Designing a minibinder against the UPF0311 protein RSSM_05700

This site on RSSM_05700, a UPF0311 protein from Pirellulaceae, offers a binder few polar side chains to pair with. It is built mostly of nonpolar residues and glycines, spread over strands, loops and a short helical stretch, so the problem is to fit a greasy surface while accommodating its exposed backbone.

The target sequence, which may be one domain of the protein: MIDYKMEHLFSYTATIGGPEIVGPVAGGVRVNFNLTGGEVTGEKVQGTILPAGGDWLLMRSDGIAEVDVRLTIRTDDEALLNMHYHGMADLGENGFEEFMAGRAPVPGTALRIFPRFHVAAEKYLWLNRLACIGVGEAHVDFAGESKMLFDIYAVK

The starting minibinder, 91 residues long: DDDDDDEDELRRMLRFLLNQFKQYARNDGDDGSEIVALLDVFLDNNDDDAEDAIAKLRAFARSSSNSQLRFLLRMAINVLEAYYRQRRRRQ

Predicted starting complex, target first:
Amino acid sequence: MIDYKMEHLFSYTATIGGPEIVGPVAGGVRVNFNLTGGEVTGEKVQGTILPAGGDWLLMRSDGIAEVDVRLTIRTDDEALLNMHYHGMADLGENGFEEFMAGRAPVPGTALRIFPRFHVAAEKYLWLNRLACIGVGEAHVDFAGESKMLFDIYAVK
Amino acid sequence: DDDDDDEDELRRMLRFLLNQFKQYARNDGDDGSEIVALLDVFLDNNDDDAEDAIAKLRAFARSSSNSQLRFLLRMAINVLEAYYRQRRRRQ
Repeated sequence: MIDYKMEHLFSYTATIGGPEIVGPVAGGVRVNFNLTGGEVTGEKVQGTILPAGGDWLLMRSDGIAEVDVRLTIRTDDEALLNMHYHGMADLGENGFEEFMAGRAPVPGTALRIFPRFHVAAEKYLWLNRLACIGVGEAHVDFAGESKMLFDIYAVK
Repeated sequence: DDDDDDEDELRRMLRFLLNQFKQYARNDGDDGSEIVALLDVFLDNNDDDAEDAIAKLRAFARSSSNSQLRFLLRMAINVLEAYYRQRRRRQ
């Protein structure tokens, strides 16, 4: 068994707007959500999430929600950090039907993500070299603004 | 033989959505009943009214203040359009 360590990098909340339904595709239904903002806190990374980017989500017919998200962090010292992540939430056996009906998953639904960074600012270049996981929760509200909470870790 | 699997899945989605609108109609009356009537026409394979029915469903979605109803309507419209395209290709 190979030893590892998980080092917390930063935490964030992200807010997303109401769904834009793309429609049925092979294996499920595709829906887009747009980022509306967020806050980033951490020892080395602090800032806000720009209201640009989004989630090109696939709601699989087997109850797995696959996220595919691009977002930009503006740090307190004015750097722009691009973050791109894939991930999933298991919405359960009835998750597809509940999603189709517009019923939000249980508040605090677990999300697990695998972020990657692309940054050019010298202070933050170390982000480009990391293998990361994110541990988070979804608080979905199809009527209004949904909130996603994440703790981001480097796997070392 | 499995070429019809996508059309069967779309028809199952439409029937599921129709059942959601039936529950809405039982609880809240006139709009739900009209939506159910529009969707029943599609499920009975009446293609002649498809564009008119979709236009009426879009009007319901634009005017509704109920977010769950708007979501259901937008989902139904997308599934209807996919279903109708599949049927036309198979005829």

All structures and outcomes here are computed rather than measured, with each predicted complex judged at its interface.

The binder starts with helices 1 and 4 against the target. Helix 1 runs from target Pro24 to the helical stretch around Met100 and Ala101, while helix 4 covers those residues too and reaches target Pro19, Ile21 and Phe142. Each variant is made from, and compared with, the parent sequence, meaning the best design so far. Substitutions are always in the binder.

1. The pair p.Leu10Ile + p.Met13Val ranks far worse. In the parent sequence, both helix 1 residues rest on target Pro24, and Met13 also reaches target Phe96 and Met100. The variant cannot be placed reliably on the target. Beta-branched side chains suit a helix less well and valine lacks methionine's reach, either of which could contribute.

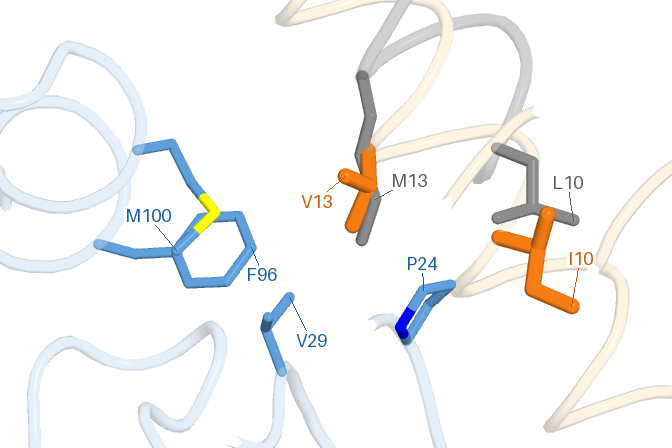
Close-up of p.Leu10Ile + p.Met13Val by target Pro24, Val29, Phe96 and Met100, with old side chains gray, new ones orange and target residues blue. Each close-up shows one of several predicted models, with close polar atoms joined by dashes; the text counts only contacts that most of the models share.

2. At the same positions, p.Leu10Phe + p.Met13Lys ranks about level with the parent sequence, which is kept. The binder sits differently, however: Phe10 has no stable partner, and Lys13 lies against target Ala143. The tie therefore says little about whether lysine could occupy methionine's nonpolar patch.

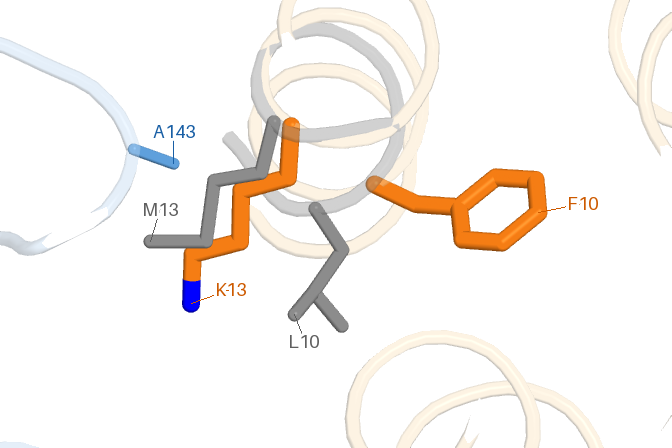
The substitutions p.Leu10Phe + p.Met13Lys with target Ala143, the old binder superposed on the new pose.

3. On helix 4, p.Phe71Asp + p.Leu72Trp is expected to reduce affinity greatly. The binder's Phe71 ring lies among target Pro19, Ile21, Met100, Ala101, Gly102 and Phe142, with its neighbor Leu72 on Ala101. After the change, no dependable binding mode emerges. Burying a carboxylate there is probably costly, though tryptophan's bulk may also interfere.

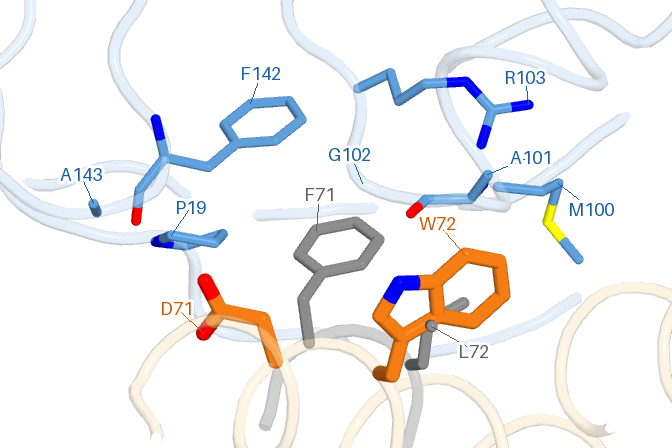
The p.Phe71Asp + p.Leu72Trp variant laid onto the earlier pose, near target Pro19, Met100, Ala101 and Phe142.

4. With p.Arg74Trp + p.Asn78Tyr, the design ranks far worse. Binder Arg74 originally just grazes target Ile21, and binder Asn78 lies over target Ile21 and Gly23. The variant's placement is too uncertain to assign contacts, but two large rings may be more than fits against this strand.

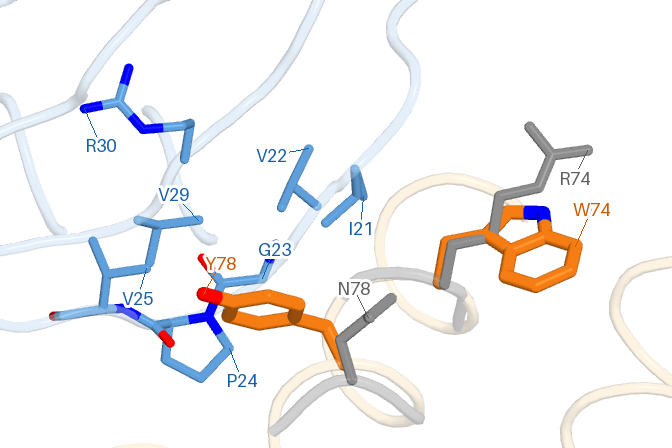
The p.Arg74Trp + p.Asn78Tyr variant laid onto the earlier pose, beside target Ile21 to Val25.

5. Combining p.Glu9Ser + p.Phe16Leu leaves the ranking essentially unchanged, and neither is kept. Binder position 9 has no lasting contact either way. Binder Leu16 keeps target Glu97 and trades Met100 and Ala101 for Phe96, while binder Met13 gains target Val29. An aromatic ring thus seems dispensable at 16.

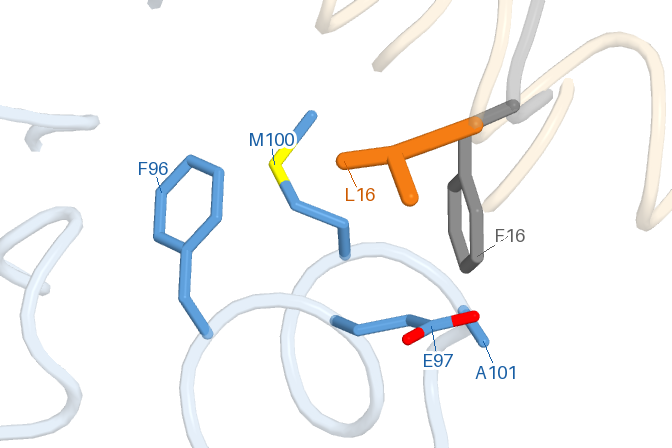
The p.Phe16Leu substitution with target Phe96, Glu97, Met100 and Ala101.

6. The variant p.Asp6Tyr + p.Asn78Glu ranks better and becomes the parent sequence. Where binder Asp6 has no steady partner, tyrosine hydrogen-bonds to the backbone of target Pro24 and leans on Val25. Binder Glu78 covers target Ile21 and Gly23 just as asparagine does. The new tyrosine contacts are a plausible source of the gain, but the two effects cannot be separated.

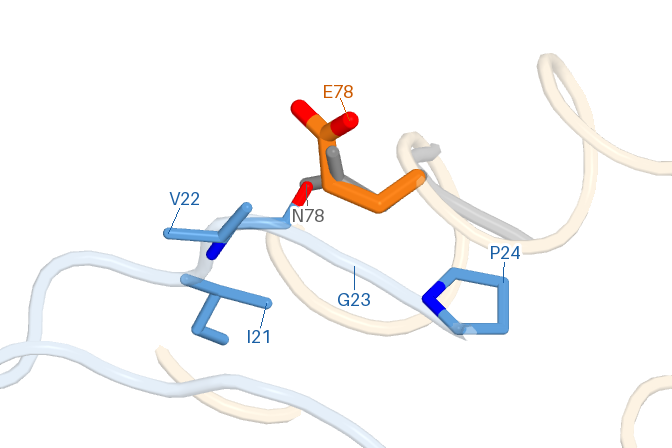
The p.Asn78Glu substitution beside target Ile21, Val22, Gly23 and Pro24.

7. Introducing p.Phe71Ile + p.Glu78Gln is expected to reduce affinity. Isoleucine retains target Pro19, Gly102 and Phe142 but gives up the ring's contacts with Ile21, Phe99, Met100 and Ala101. Glutamine adds target Val22, and binder Met75 picks up target Phe99. Poorer filling at 71 is a likely cause, although the lost charge at 78 may matter too.

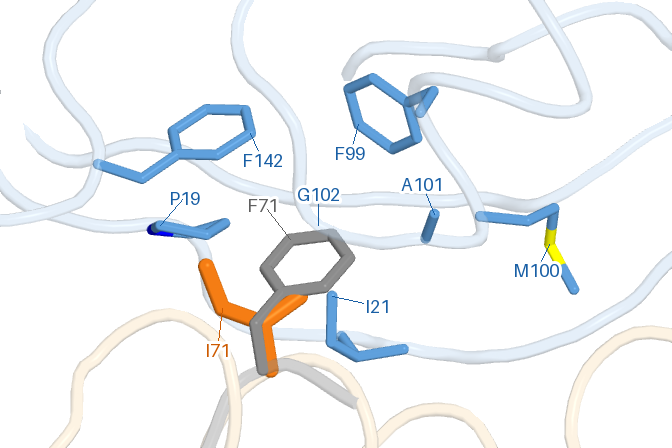
The p.Phe71Ile substitution among target Pro19, Ile21, Phe99, Met100 and Phe142.

8. On its own, p.Leu72Met is expected to enhance affinity, and it is carried forward. Both side chains sit on target Ala101, and binder Gln68 now also touches target Gly102. Flexible, unbranched methionine may let helix 4 settle more closely around the end of the target helix.

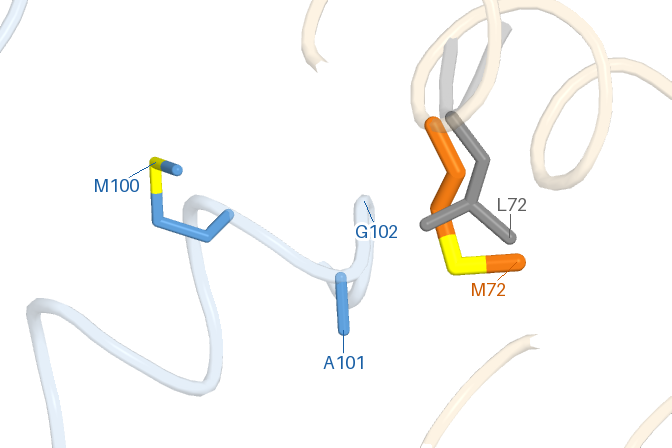
The p.Leu72Met substitution with target Met100, Ala101 and Gly102.

9. The substitution p.Ser67Lys makes no appreciable difference to the ranking and is not retained. Serine rests against target Ala143, whereas lysine only brushes Phe142. This contact with the target loop appears to contribute little.

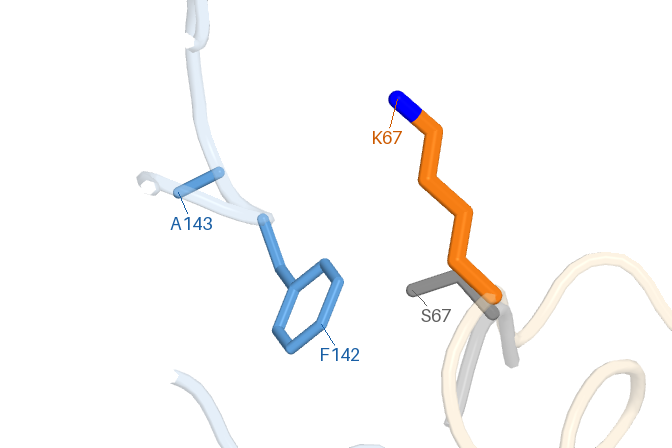
The p.Ser67Lys substitution near target Phe142 and Ala143.

10. Together, p.Leu17Met + p.Glu78Met rank far worse. Binder residue 17 stays on target Met100, and residue 78 on target Ile21 and Gly23. Elsewhere, binder Ala82 loses target Pro24 while binder Met75 gains target Phe99. Helix 4 may shift, but these modest changes do not fully explain so large a drop.

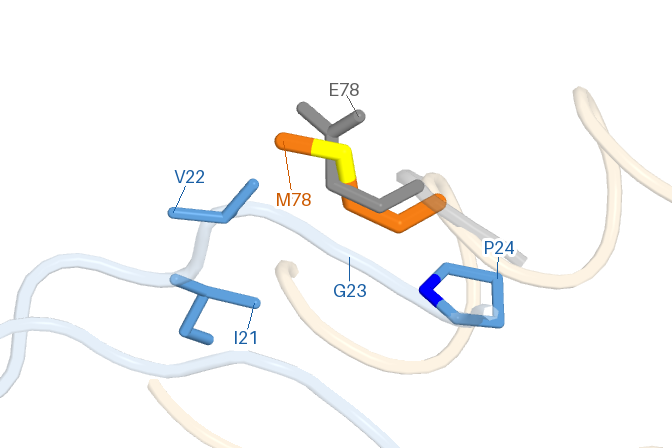
The p.Glu78Met substitution alongside target Ile21 to Pro24.

11. The pair p.Met72Leu + p.Glu78Leu is expected to reduce affinity sharply. Both positions keep their partners, but binder Gln68 loses target Gly102, and binder Ala82 again leaves target Pro24. Undoing variant 8 presumably accounts for part of the loss. With variant 10, this suggests that a nonpolar residue at 78 seats the end of helix 4 less well than glutamate.

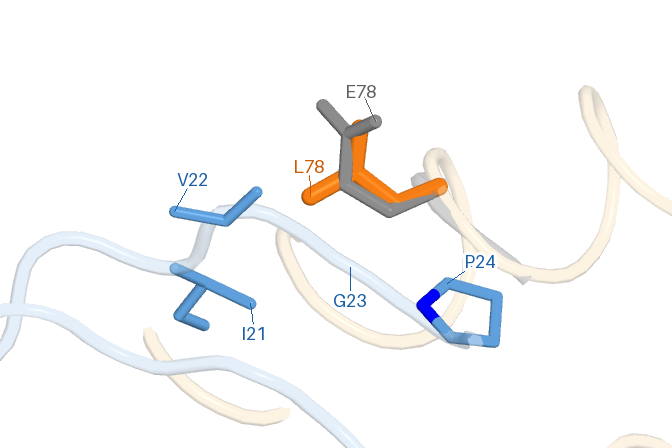
The p.Glu78Leu substitution alongside target Ile21 to Pro24.

12. Made alone, p.Leu17Ile ranks worse. Either isomer touches target Met100, but binder Phe16 loses target Ala101, and a new hydrogen bond from binder Glu9 to the target Gly27 backbone does not compensate. Branching next to the main chain may disturb how helix 1 meets the target helix.

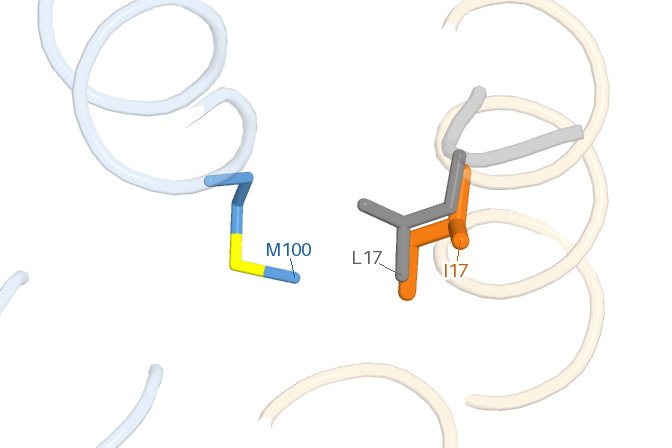
The p.Leu17Ile substitution next to target Met100.

13. With p.Phe16Ile + p.Gln20Ala, the design ranks better and becomes the new parent sequence. Isoleucine keeps target Glu97 and Met100 and exchanges Ala101 for Phe96. Alanine stays on target Ala101 but gives up glutamine's hydrogen bond to target Arg103. Binder Glu9 now bonds to the target Gly27 backbone, and binder Met13 reaches target Gly28. The smaller side chains may jointly let helix 1 lie closer.

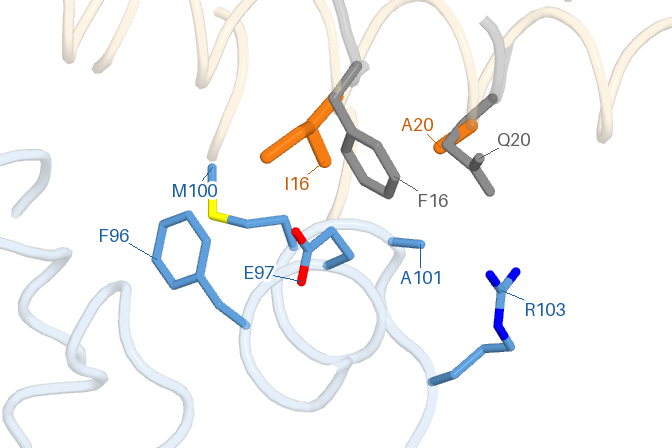
The substitutions p.Phe16Ile + p.Gln20Ala with target Phe96, Glu97, Met100, Ala101 and Arg103.

14. The combination p.Ala20Leu + p.Met75Val is expected to reduce affinity. Leucine adds target Met100, and binder Arg74 gains a hydrogen bond to the target Pro19 backbone. Valine, however, falls short of target Val29, and binder Phe71 comes off target Met100. Thinner packing under helix 4 could be responsible, as could renewed bulk at 20.

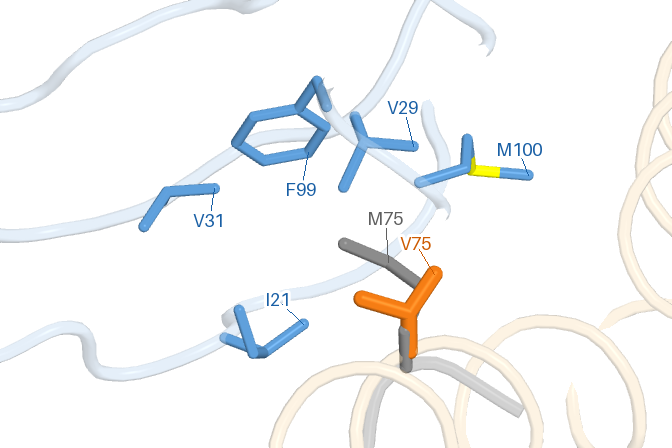
The p.Met75Val substitution among target Ile21, Val29, Val31, Phe99 and Met100.

15. The variant p.Tyr6Arg + p.Phe71Met ranks worse. Arginine hydrogen-bonds to the backbone of target Val25 as well as Pro24, but lacks tyrosine's contact with Ala26. Methionine gains target Phe142 and loses Ile21 and Met100, while binder Arg74 moves onto Ile21. The losses at 71 echo variant 7, though either substitution could bear the cost.

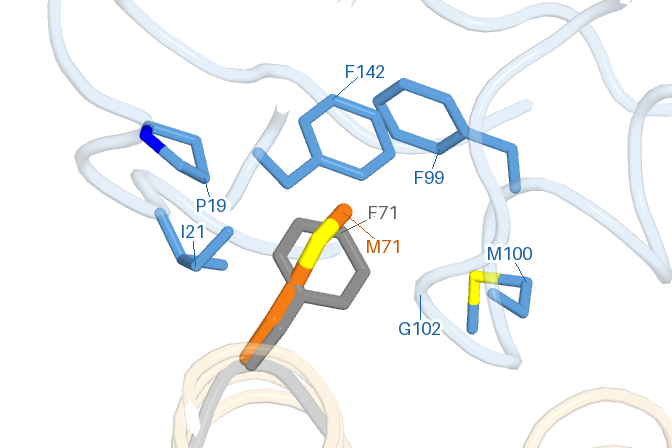
The p.Phe71Met substitution among target Pro19, Ile21, Phe99, Met100 and Phe142.

16. Predicted affinity with p.Asn27Glu is about the same, so the parent sequence stands. Neither side chain at this helix 1 position engages the target steadily, which probably explains why the added charge is tolerated.

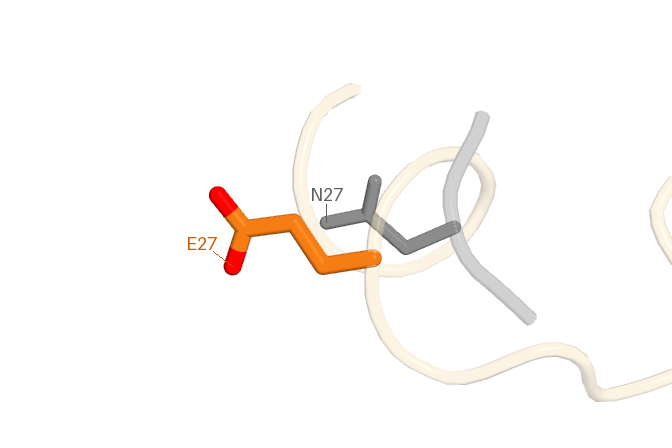
The p.Asn27Glu substitution, with no target residue close enough to draw.

17. Pairing p.Ile16Leu + p.Phe71Leu gives a design that ranks worse. Binder position 16 keeps the same partners. Binder Leu71 loses target Phe99 and Met100 while gaining Phe142, and binder Met75 switches from target Val29 to Phe99. The contacts point toward 71, where isoleucine, methionine and leucine all miss target Met100, although none is tested alone.

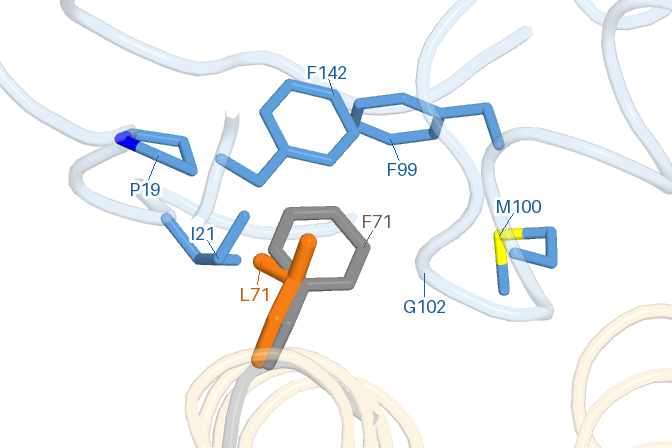
The p.Phe71Leu substitution among target Pro19, Ile21, Phe99, Met100 and Phe142.

18. With p.Asp8Ala, the ranking holds steady and the parent sequence is kept. Neither residue has a persistent target contact. A hydrogen bond appears between binder Gln23 and target Arg103 without evident benefit, perhaps because water competes for such groups.

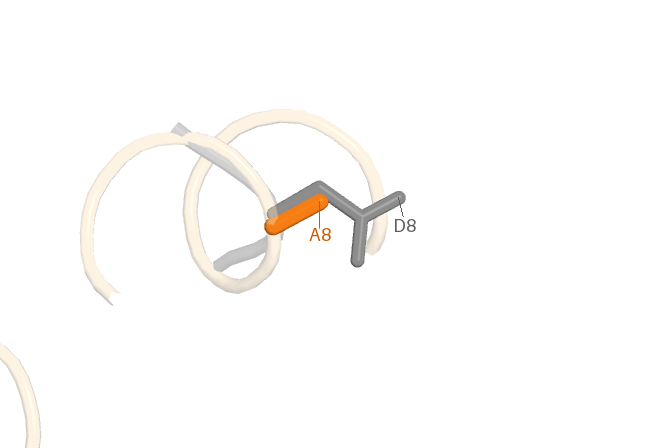
The p.Asp8Ala substitution, with no target residue near enough to show.

The best design overall is variant 13, which carries p.Asp6Tyr + p.Phe16Ile + p.Gln20Ala + p.Leu72Met + p.Asn78Glu. It ranks far better than the start, and its interface is predicted with confidence.

Its sequence: DDDDDYEDELRRMLRILLNAFKQYARNDGDDGSEIVALLDVFLDNNDDDAEDAIAKLRAFARSSSNSQLRFMLRMAIEVLEAYYRQRRRRQ

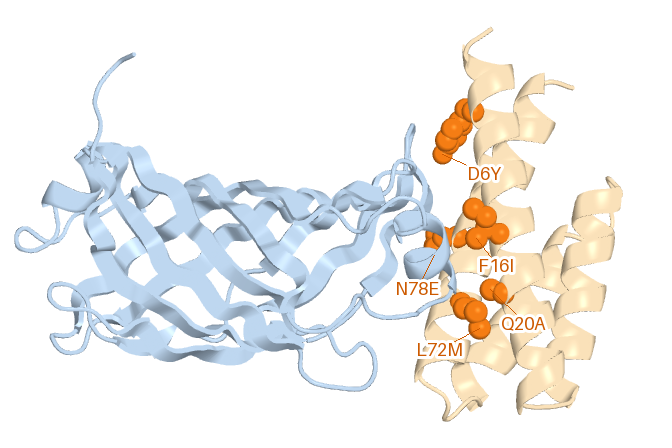
The whole final complex, with the target pale blue, the binder pale orange and side chains that differ from the start as orange spheres.

For this target, the predictions favor a closely fitted nonpolar core around its Ile21, Pro24, Met100 and Ala101. On binder helix 4, that means a broad aromatic ring at 71, a flexible methionine at 72 and probably a long side chain at 75 to reach target Val29, with binder Val79 and Ala82 covering target Pro24. On helix 1, it means a far-reaching Met13, leucine over isoleucine at 17, and the compact pairing of Ile16 with Ala20. Of these preferences, only those at 17 and 72 rest on single substitutions.

Around that core, the favored design directs polar groups mainly at the target backbone: binder Tyr6, Glu9 and Gln68 bond to target Pro24, Gly27 and Ala101, respectively. Binder Arg12 adds a salt bridge to target Glu97, and binder Glu78 lies over target Gly23. A hydrogen bond to target Arg103 seems optional, and binder positions 8, 27 and 67 tolerate the changes tried. The predictions, largely from paired substitutions, argue against replacing the ring at 71, placing beta-branched residues at 10, 13, 17 or 75, and putting nonpolar or bulky aromatic side chains at 78.